# Shaping a minibinder against a Gloeobacter DUF2808 protein

The target is a DUF2808 domain-containing protein from the cyanobacterium Gloeobacter, and the sequence used here may be just one domain of it.

Target sequence: MFSSKQLRPPWRVGLAAGALGILLGAASPAWSVQLASGKTYFLNVPKLLNTTAYNRVINFQSNFVFTIAVPANAGEPLKRVEIDLGDYGTDMYLDLNRSLVVQADQPDQRYAIEKMSRDPDPRKPVVSLSLAEPVPPGNTVRLELFVAVGPRIGGTHLFGVTAYPPGENAHGQFLGFGRTRIDDN

The starting design is a 64-residue minibinder: DDDDWDGRFSRSMLLAFARYLAGEISYDEFLAAAGLDDVEWSEDESRQIRGDFRRSLAEYLASQ

Predicted structure:
């Protein structure tokens, strides 16, 4: 029921320009509209604590490790993570069957991966990983991507990380960029 | 509206990037608006960030 937006000074006016302003002084700013959308989202977004790689040399196999904390007050558990491999991701070959998600403080405790896939559009080097059982709030996990052939070019690589709660209508929330350095030989 | 856009960067982050591309705000002002100013990004890292945002902005605009 969003019809009230135009109530305040009816349209007197050329203030129609404020159309954009997201107008809507009466309504919350656009970034808060998610409450009205019906999508499931984290009340407090998970945090990307660290990104590192074990073998950080071009053309070599590597494990990229993303440490993600699901805060106790997240409001939803963590179900799926998308990782954008960035500009050099088209050069990376992942072995998705060797990738793991583990409890950070108890690495022998694993979260089973229900599905891993890579976006079929070659210009979108994005990997999606879904867990069979979502990570409950109050836990931190390490997501370990096994990269069979790493990037061809050294330098700092940024990985965009997005988290999703469970559900068919889940809203993704960007956690930031993971940074790691890949050395030339 | 926002309900129709489900890309990884929020609409407000993409609008800030569009303003940066238009010359209305600086790159540093864009980073602050996007919540990315807690790190000093190298030149190469900033190039990667701008690439990611440019691709997402193109997707956003195509969806409108």
């Amino acid at each position: 029921m969003f019809s009230s937006k135009q109530l305040r000074p009816p349209w007197r006016v050329g203030l129609a320009a404020g159309a954009l302003g997201i107008l809507l002084g009466a309504a919350s700013p656009a970034w808060s509209v998610q409450l009205a959308s019906g999508k499931t989202y984290f009340l407090n977004v998970p945090k990307l604590l660290n990104t590192t790689a074990y073998n950080r040399v071009i053309n070599f196999q590597s494990n990229f490790v993303f440490t993600i904390a699901v805060p106790a007050n997240a409001g939803e558990p963590l179900k799926r993570v998308e990782i954008d491999l960035g500009d050099y991701g088209t050069d990376m070959y992942l072995d998705l069957n060797r990738s793991l998600v583990v409890q950070a403080d108890q690495p022998d405790q694993r979260y089973a991966i229900e599905k891993m896939s890579r976006d079929p559009d070659p210009r979108k080097p994005v990997v999606s990983l879904s867990l069979a059982e979502p990570v409950p709030p109050g836990n931190t996990v390490r997501l370990e991507l096994f990269v069979a052939v790493g990037p061809r070019i050294g330098g700092t690589h940024l990985f965009g990380v997005t988290a999703y709660p469970p559900g068919e209508n889940a809203h993704g929330q960007f956690l930031g960029f993971g940074r790691t350095r890949i050395d030339d030989n | 509206d926002d309900d129709d856009w489900d890309g990884r960067f929020s609409r407000s982050m993409l609008l800030a990037f569009a303003r940066y591309l238009a010359g209305e705000i600086s790159y540093d002002e864009f980073l602050a608006a996007a919540g990315l100013d807690d790190v000093e990004w190298s030149e190469d890292e900033s190039r990667q960030i701008r690439g990611d945002f440019r691709r997402s902005l193109a997707e956003y605009l195509a969806s409108q």

The site centers on strands that display the target's L158, F159, F174 and F177, along with the charged D84 and R179. Its loops supply K39, Y41, K124 and H171. The binder meets this surface mainly through its third helix, the loop before that helix and its N-terminal loop.

All structures and binding effects here are computational predictions, and none has been measured. Each variant makes one substitution in the template, meaning the best design so far.

## The N-terminal loop

Does D3L raise, lower or preserve binding? It is predicted to raise it. The binder's D3 rests against the target's S37 and makes a backbone hydrogen bond to K39. Leucine keeps that bond and trades S37 for the target's Y41 and H171, whose rings plausibly suit a nonpolar neighbor. D3L joins the template.

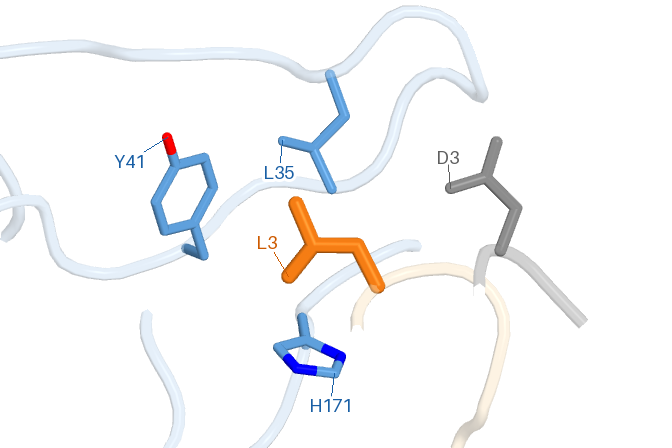
D3L near the target's L35, Y41 and H171, with the old side chain in gray, the new one in orange and target residues in blue. Throughout, dashed lines are the polar contacts of just the one model drawn; the discussion ignores those that don't recur across predictions.

## Helix 3 and the loop leading into it

Does D44I hurt or help? It hurts the prediction badly. The binder's D44, early in helix 3, only grazes the target's T156, yet with isoleucine there the binder can no longer be placed reliably. So small a contact doesn't explain the loss. Aspartate often stabilizes the start of a helix, so the cause may lie in the binder's own fold. D44 stays.

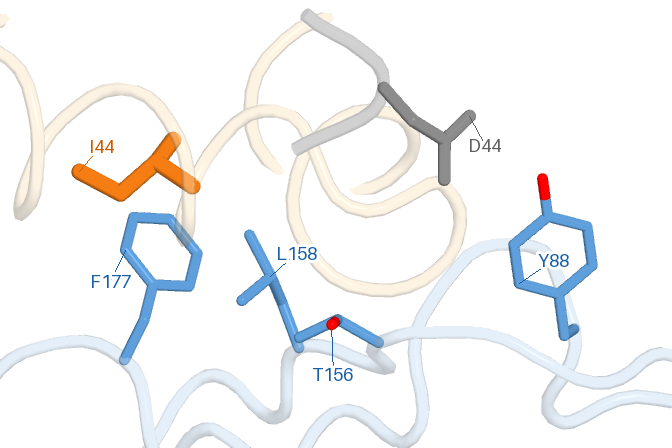
D44I overlaid on the template's pose, with the target's Y88, T156, L158 and F177.

Does W41L leave binding better or worse? Far worse, by prediction. The binder's W41, in the loop before helix 3, lies against the target's L158, F177 and R179. The leucine variant has no trustworthy docked structure. Leucine is still hydrophobic, but it probably lacks the reach and flat face that an aromatic ring offers here. The template keeps W41.

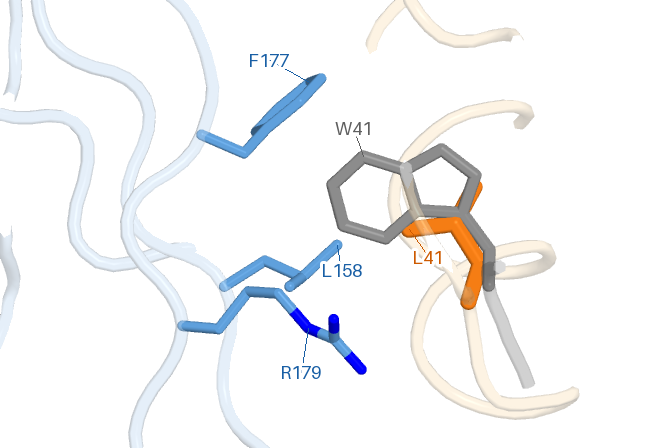
W41L overlaid on the template's pose, with the target's L158, F177 and R179.

What does I49L do to binding? Predicted binding falls sharply. From helix 3, the binder's I49 presses against the target's L158 and F177, and with leucine the placement becomes uncertain. The two side chains are isomers that branch at different carbons, which suggests that this spot needs a particular shape as well as hydrophobicity. I49 is retained.

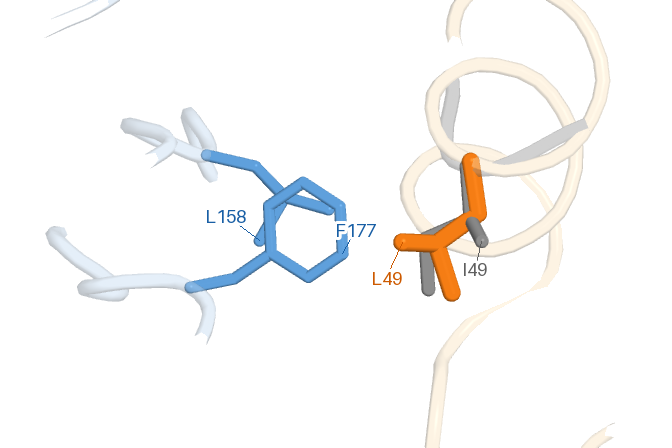
I49L overlaid on the template's pose, with the target's L158 and F177.

Is D52F a help or a hindrance? It is a large help in the modelled complex. The binder's D52, also in helix 3, holds a negative charge close to the target's D84 and D87. Phenylalanine removes that charge and settles against D84, L85, G86, L158, F159 and F177. The gain probably comes both from relieving repulsion and from covering a largely nonpolar patch.

The pose shifts too. The binder's R55 gains a salt bridge to D84, while its R8 loses packing against D84 and F174, and its V39 against R179. D52F is carried forward.

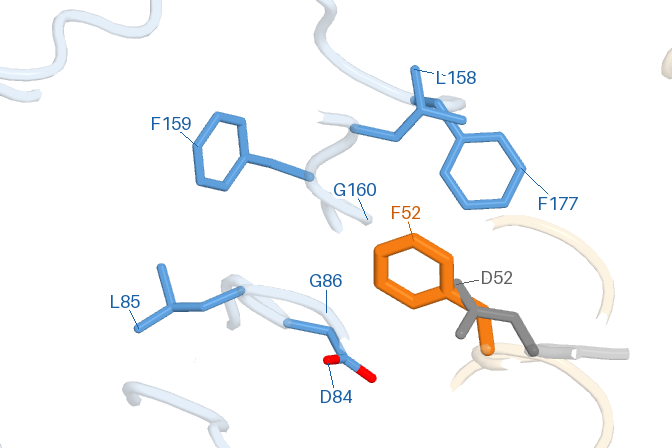
D52F among the target's D84, L85, G86, L158, F159, G160 and F177.

## The edges near the target's K124 and R179

Is binding better or worse with E59Y? Neither, as predicted binding looks about equal. The binder's E59, toward the far end of helix 3, lies along the target's K124 and forms a salt bridge with it. Tyrosine gives up the bridge and merely brushes the lysine, so the charge pair seems to contribute little. The template is unchanged.

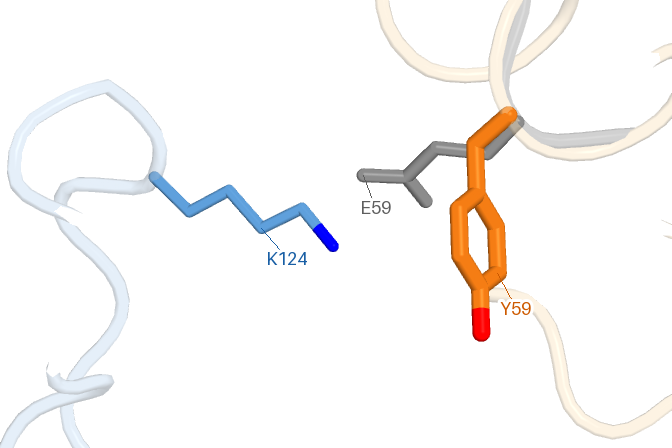
E59Y beside the target's K124, with the old binder overlaid on the new pose.

Does E59L strengthen, weaken or preserve binding? It is expected to preserve it. Leucine cannot make glutamate's salt bridge, but it still leans on the target's K124, whose long hydrocarbon stem can accommodate a nonpolar partner. With no clear advantage, it is not adopted.

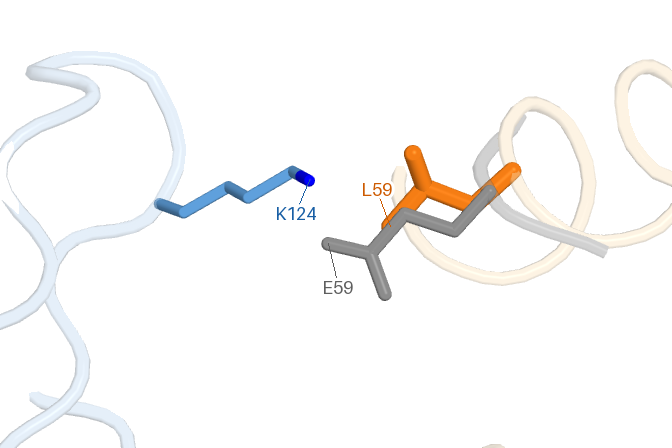
E59L beside the target's K124.

Does V39D hurt or help? Neither, in the prediction. The binder's V39, in the loop before helix 3, now hardly reaches the target's R179. Aspartate forms a salt bridge with that arginine, and the binder's E40 adds a backbone hydrogen bond to it. Polar contacts at an edge must compete with water, which may be why these bring no net gain. V39 stays.

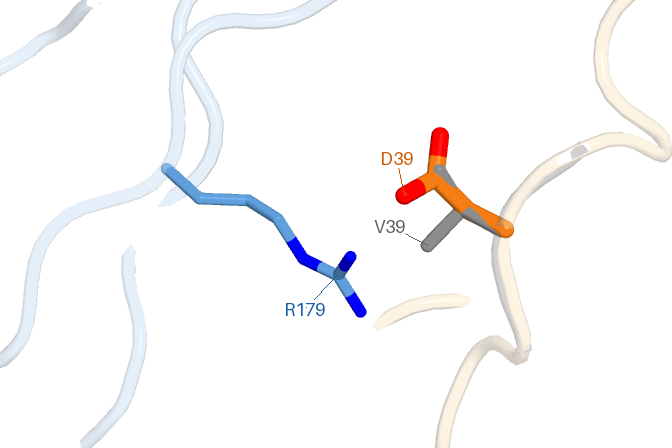
V39D beside the target's R179, with the old binder overlaid on the new pose.

Does E45D bind better or worse than the template? Computed binding is about the same. The binder's E45, in helix 3, touches the target's T156 and L158 and pairs with R179. The shorter aspartate loses T156 but keeps the other two, while the binder's R8 regains packing against D84. Either acid appears able to serve, and E45 remains.

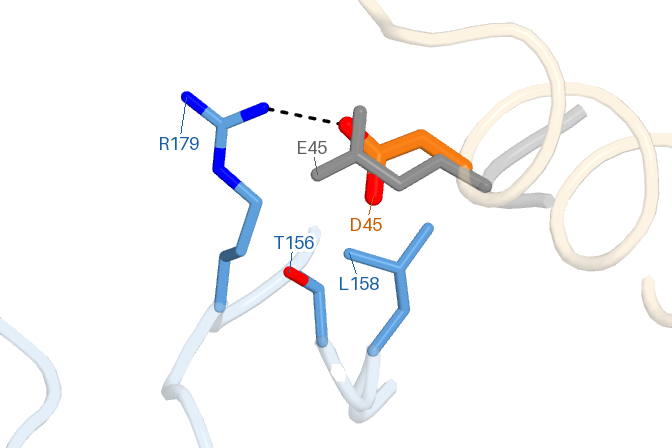
E45D with the target's T156, L158 and R179.

Does E59Q raise, lower or preserve binding? The prediction is that it preserves it. Glutamine is close to glutamate in size but uncharged, and it replaces the salt bridge and packing at the target's K124 with no lasting contact. Together with the tyrosine and leucine variants, this suggests that the interface depends little on position 59. The template keeps E59.

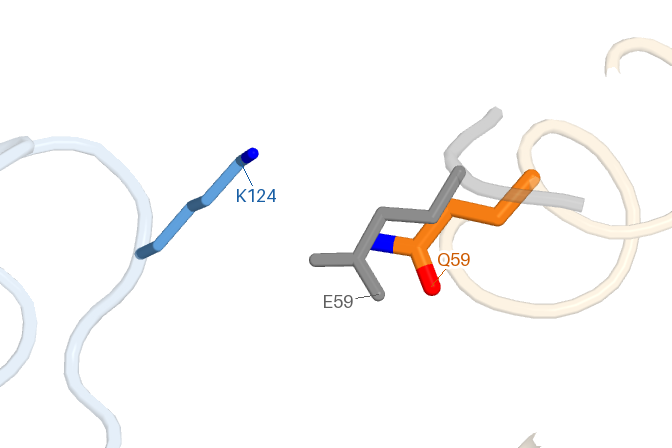
E59Q near the target's K124.

## Back to the N-terminal loop

Does the reversal L3D help or hurt? It has no clear effect on predicted binding. In this template the binder's L3 touches the target's H171, whereas aspartate returns to S37. Leucine's earlier advantage does not reappear, perhaps because this loop matters less once F52 anchors the interface. The worth of a substitution can depend on the rest of the design. L3 stays.

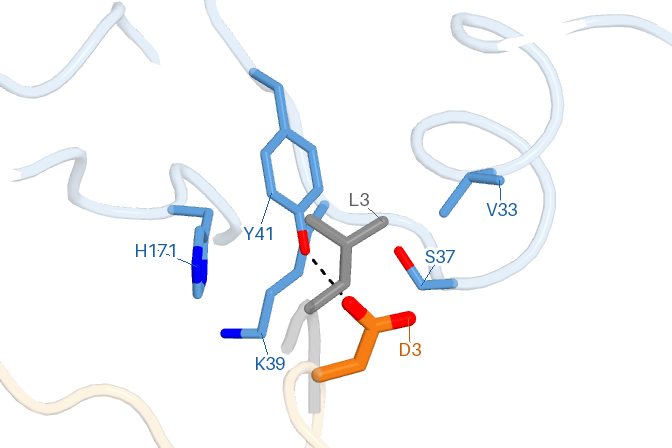
L3D near the target's V33, S37, K39, Y41 and H171.

Does R8Q leave binding better or worse? Better, according to the prediction. The binder's R8, in the N-terminal loop, makes a salt bridge with the target's D84 and touches V126. Glutamine instead hydrogen-bonds to D84 and fits against both D84 and F174. Since the binder's R55 already pairs with D84, a shorter, neutral partner may suit this space better than a second positive charge. R8Q enters the template.

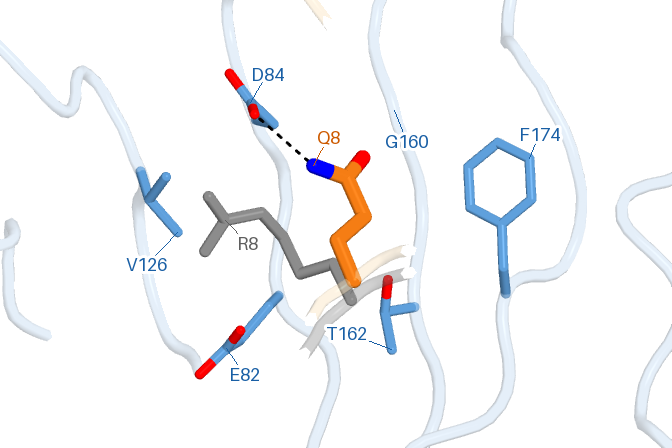
R8Q among the target's E82, D84, V126, G160, T162 and F174.

What does D2H do to binding? Modelled binding holds roughly steady. The binder's D2 only skims the target's H171, and histidine finds no consistent partner. The pose shifts, and the binder loses both L3's contact with H171 and D6's salt bridge to the target's K39. That this costs so little suggests that the tip of the loop is a minor contributor. D2 is kept.

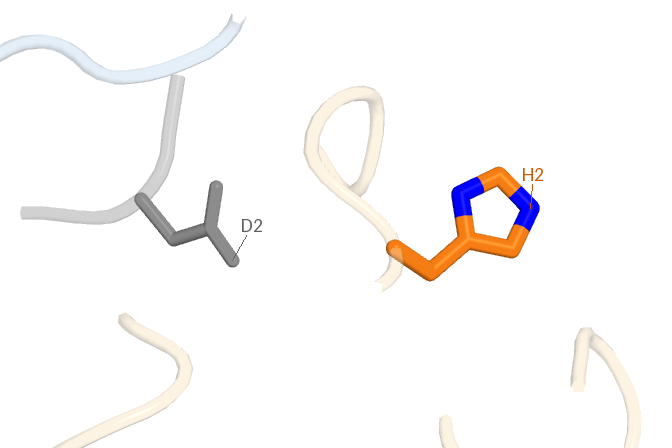
D2H with the old binder overlaid on the new pose and no target residue close enough to draw.

Does L3M hurt or help? It is predicted to do neither. The binder's L3 now lies against the target's Y41 and H171, and methionine reaches the same pair. One flexible nonpolar side chain seems to stand in readily for another here. The template retains leucine.

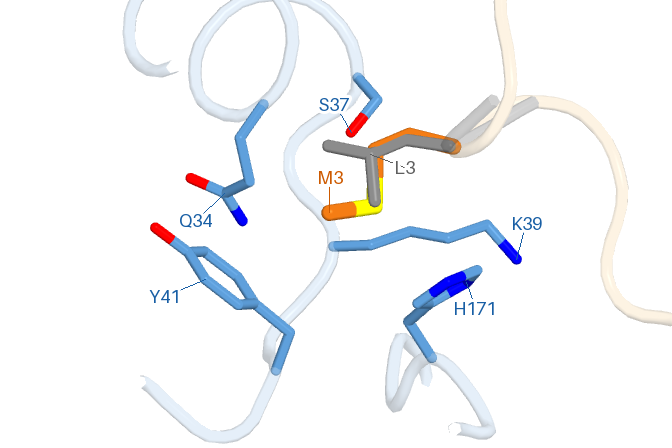
L3M near the target's Q34, S37, K39, Y41 and H171.

## The loop before helix 3

Is binding better or worse with W41Y? The two look about equal in the prediction. The binder's tryptophan spans the target's L158, F177 and R179. Tyrosine keeps only L158, while the binder's V39 moves against R179.

Tyrosine is tolerated where leucine was not, which hints that an aromatic ring matters. However, leucine was tried before D52F and R8Q, so the newer template may simply be more forgiving. W41 stays.

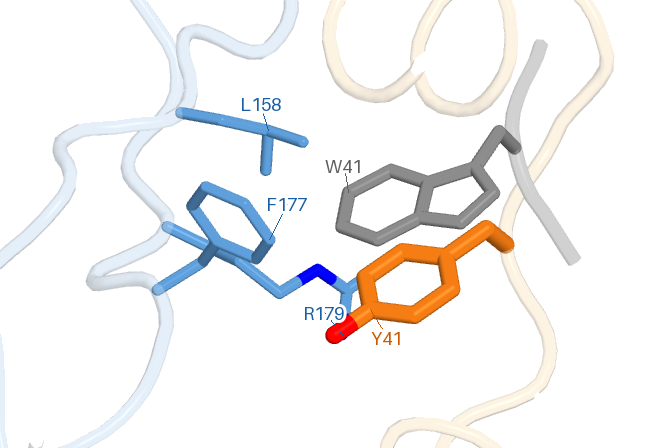
W41Y with the target's L158, F177 and R179.

## What this target wants

The best design overall is D3L+R8Q+D52F. It is predicted to bind far better than the starting design, and its interface is modelled with confidence.

Final sequence: DDLDWDGQFSRSMLLAFARYLAGEISYDEFLAAAGLDDVEWSEDESRQIRGFFRRSLAEYLASQ

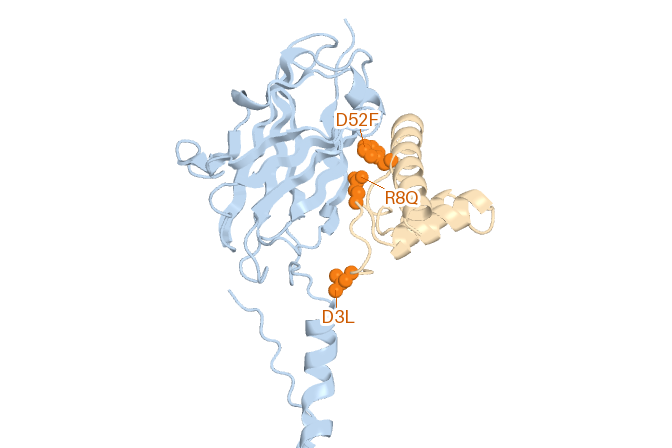
The final complex, with the target in pale blue, the binder in pale orange and the side chains that differ from the start as orange spheres.

Above all, the predictions favor well-fitted hydrophobic cover over the target's L158, F159 and F177. That means phenylalanine at binder position 52, isoleucine at 49 and an aromatic ring at 41. The binder's F9, M13, L36 and F53 extend this cover across F174 and F177, though none was varied.

Around that core, the predictions favor a neutral hydrogen-bonding glutamine at position 8, which shares the target's D84 with the binder's R55. Either acid works at 45, facing R179. Leucine or methionine suits position 3, although the advantage over aspartate seems to depend on the template. Positions 2, 39 and 59 tolerate the changes tried, and salt bridges gained or lost there make little computed difference.

The predictions argue against a negative charge at 52, next to the target's D84 and D87, and against leucine at 41 or 49. They also disfavor isoleucine in place of D44, a residue that appears to matter despite hardly meeting the target.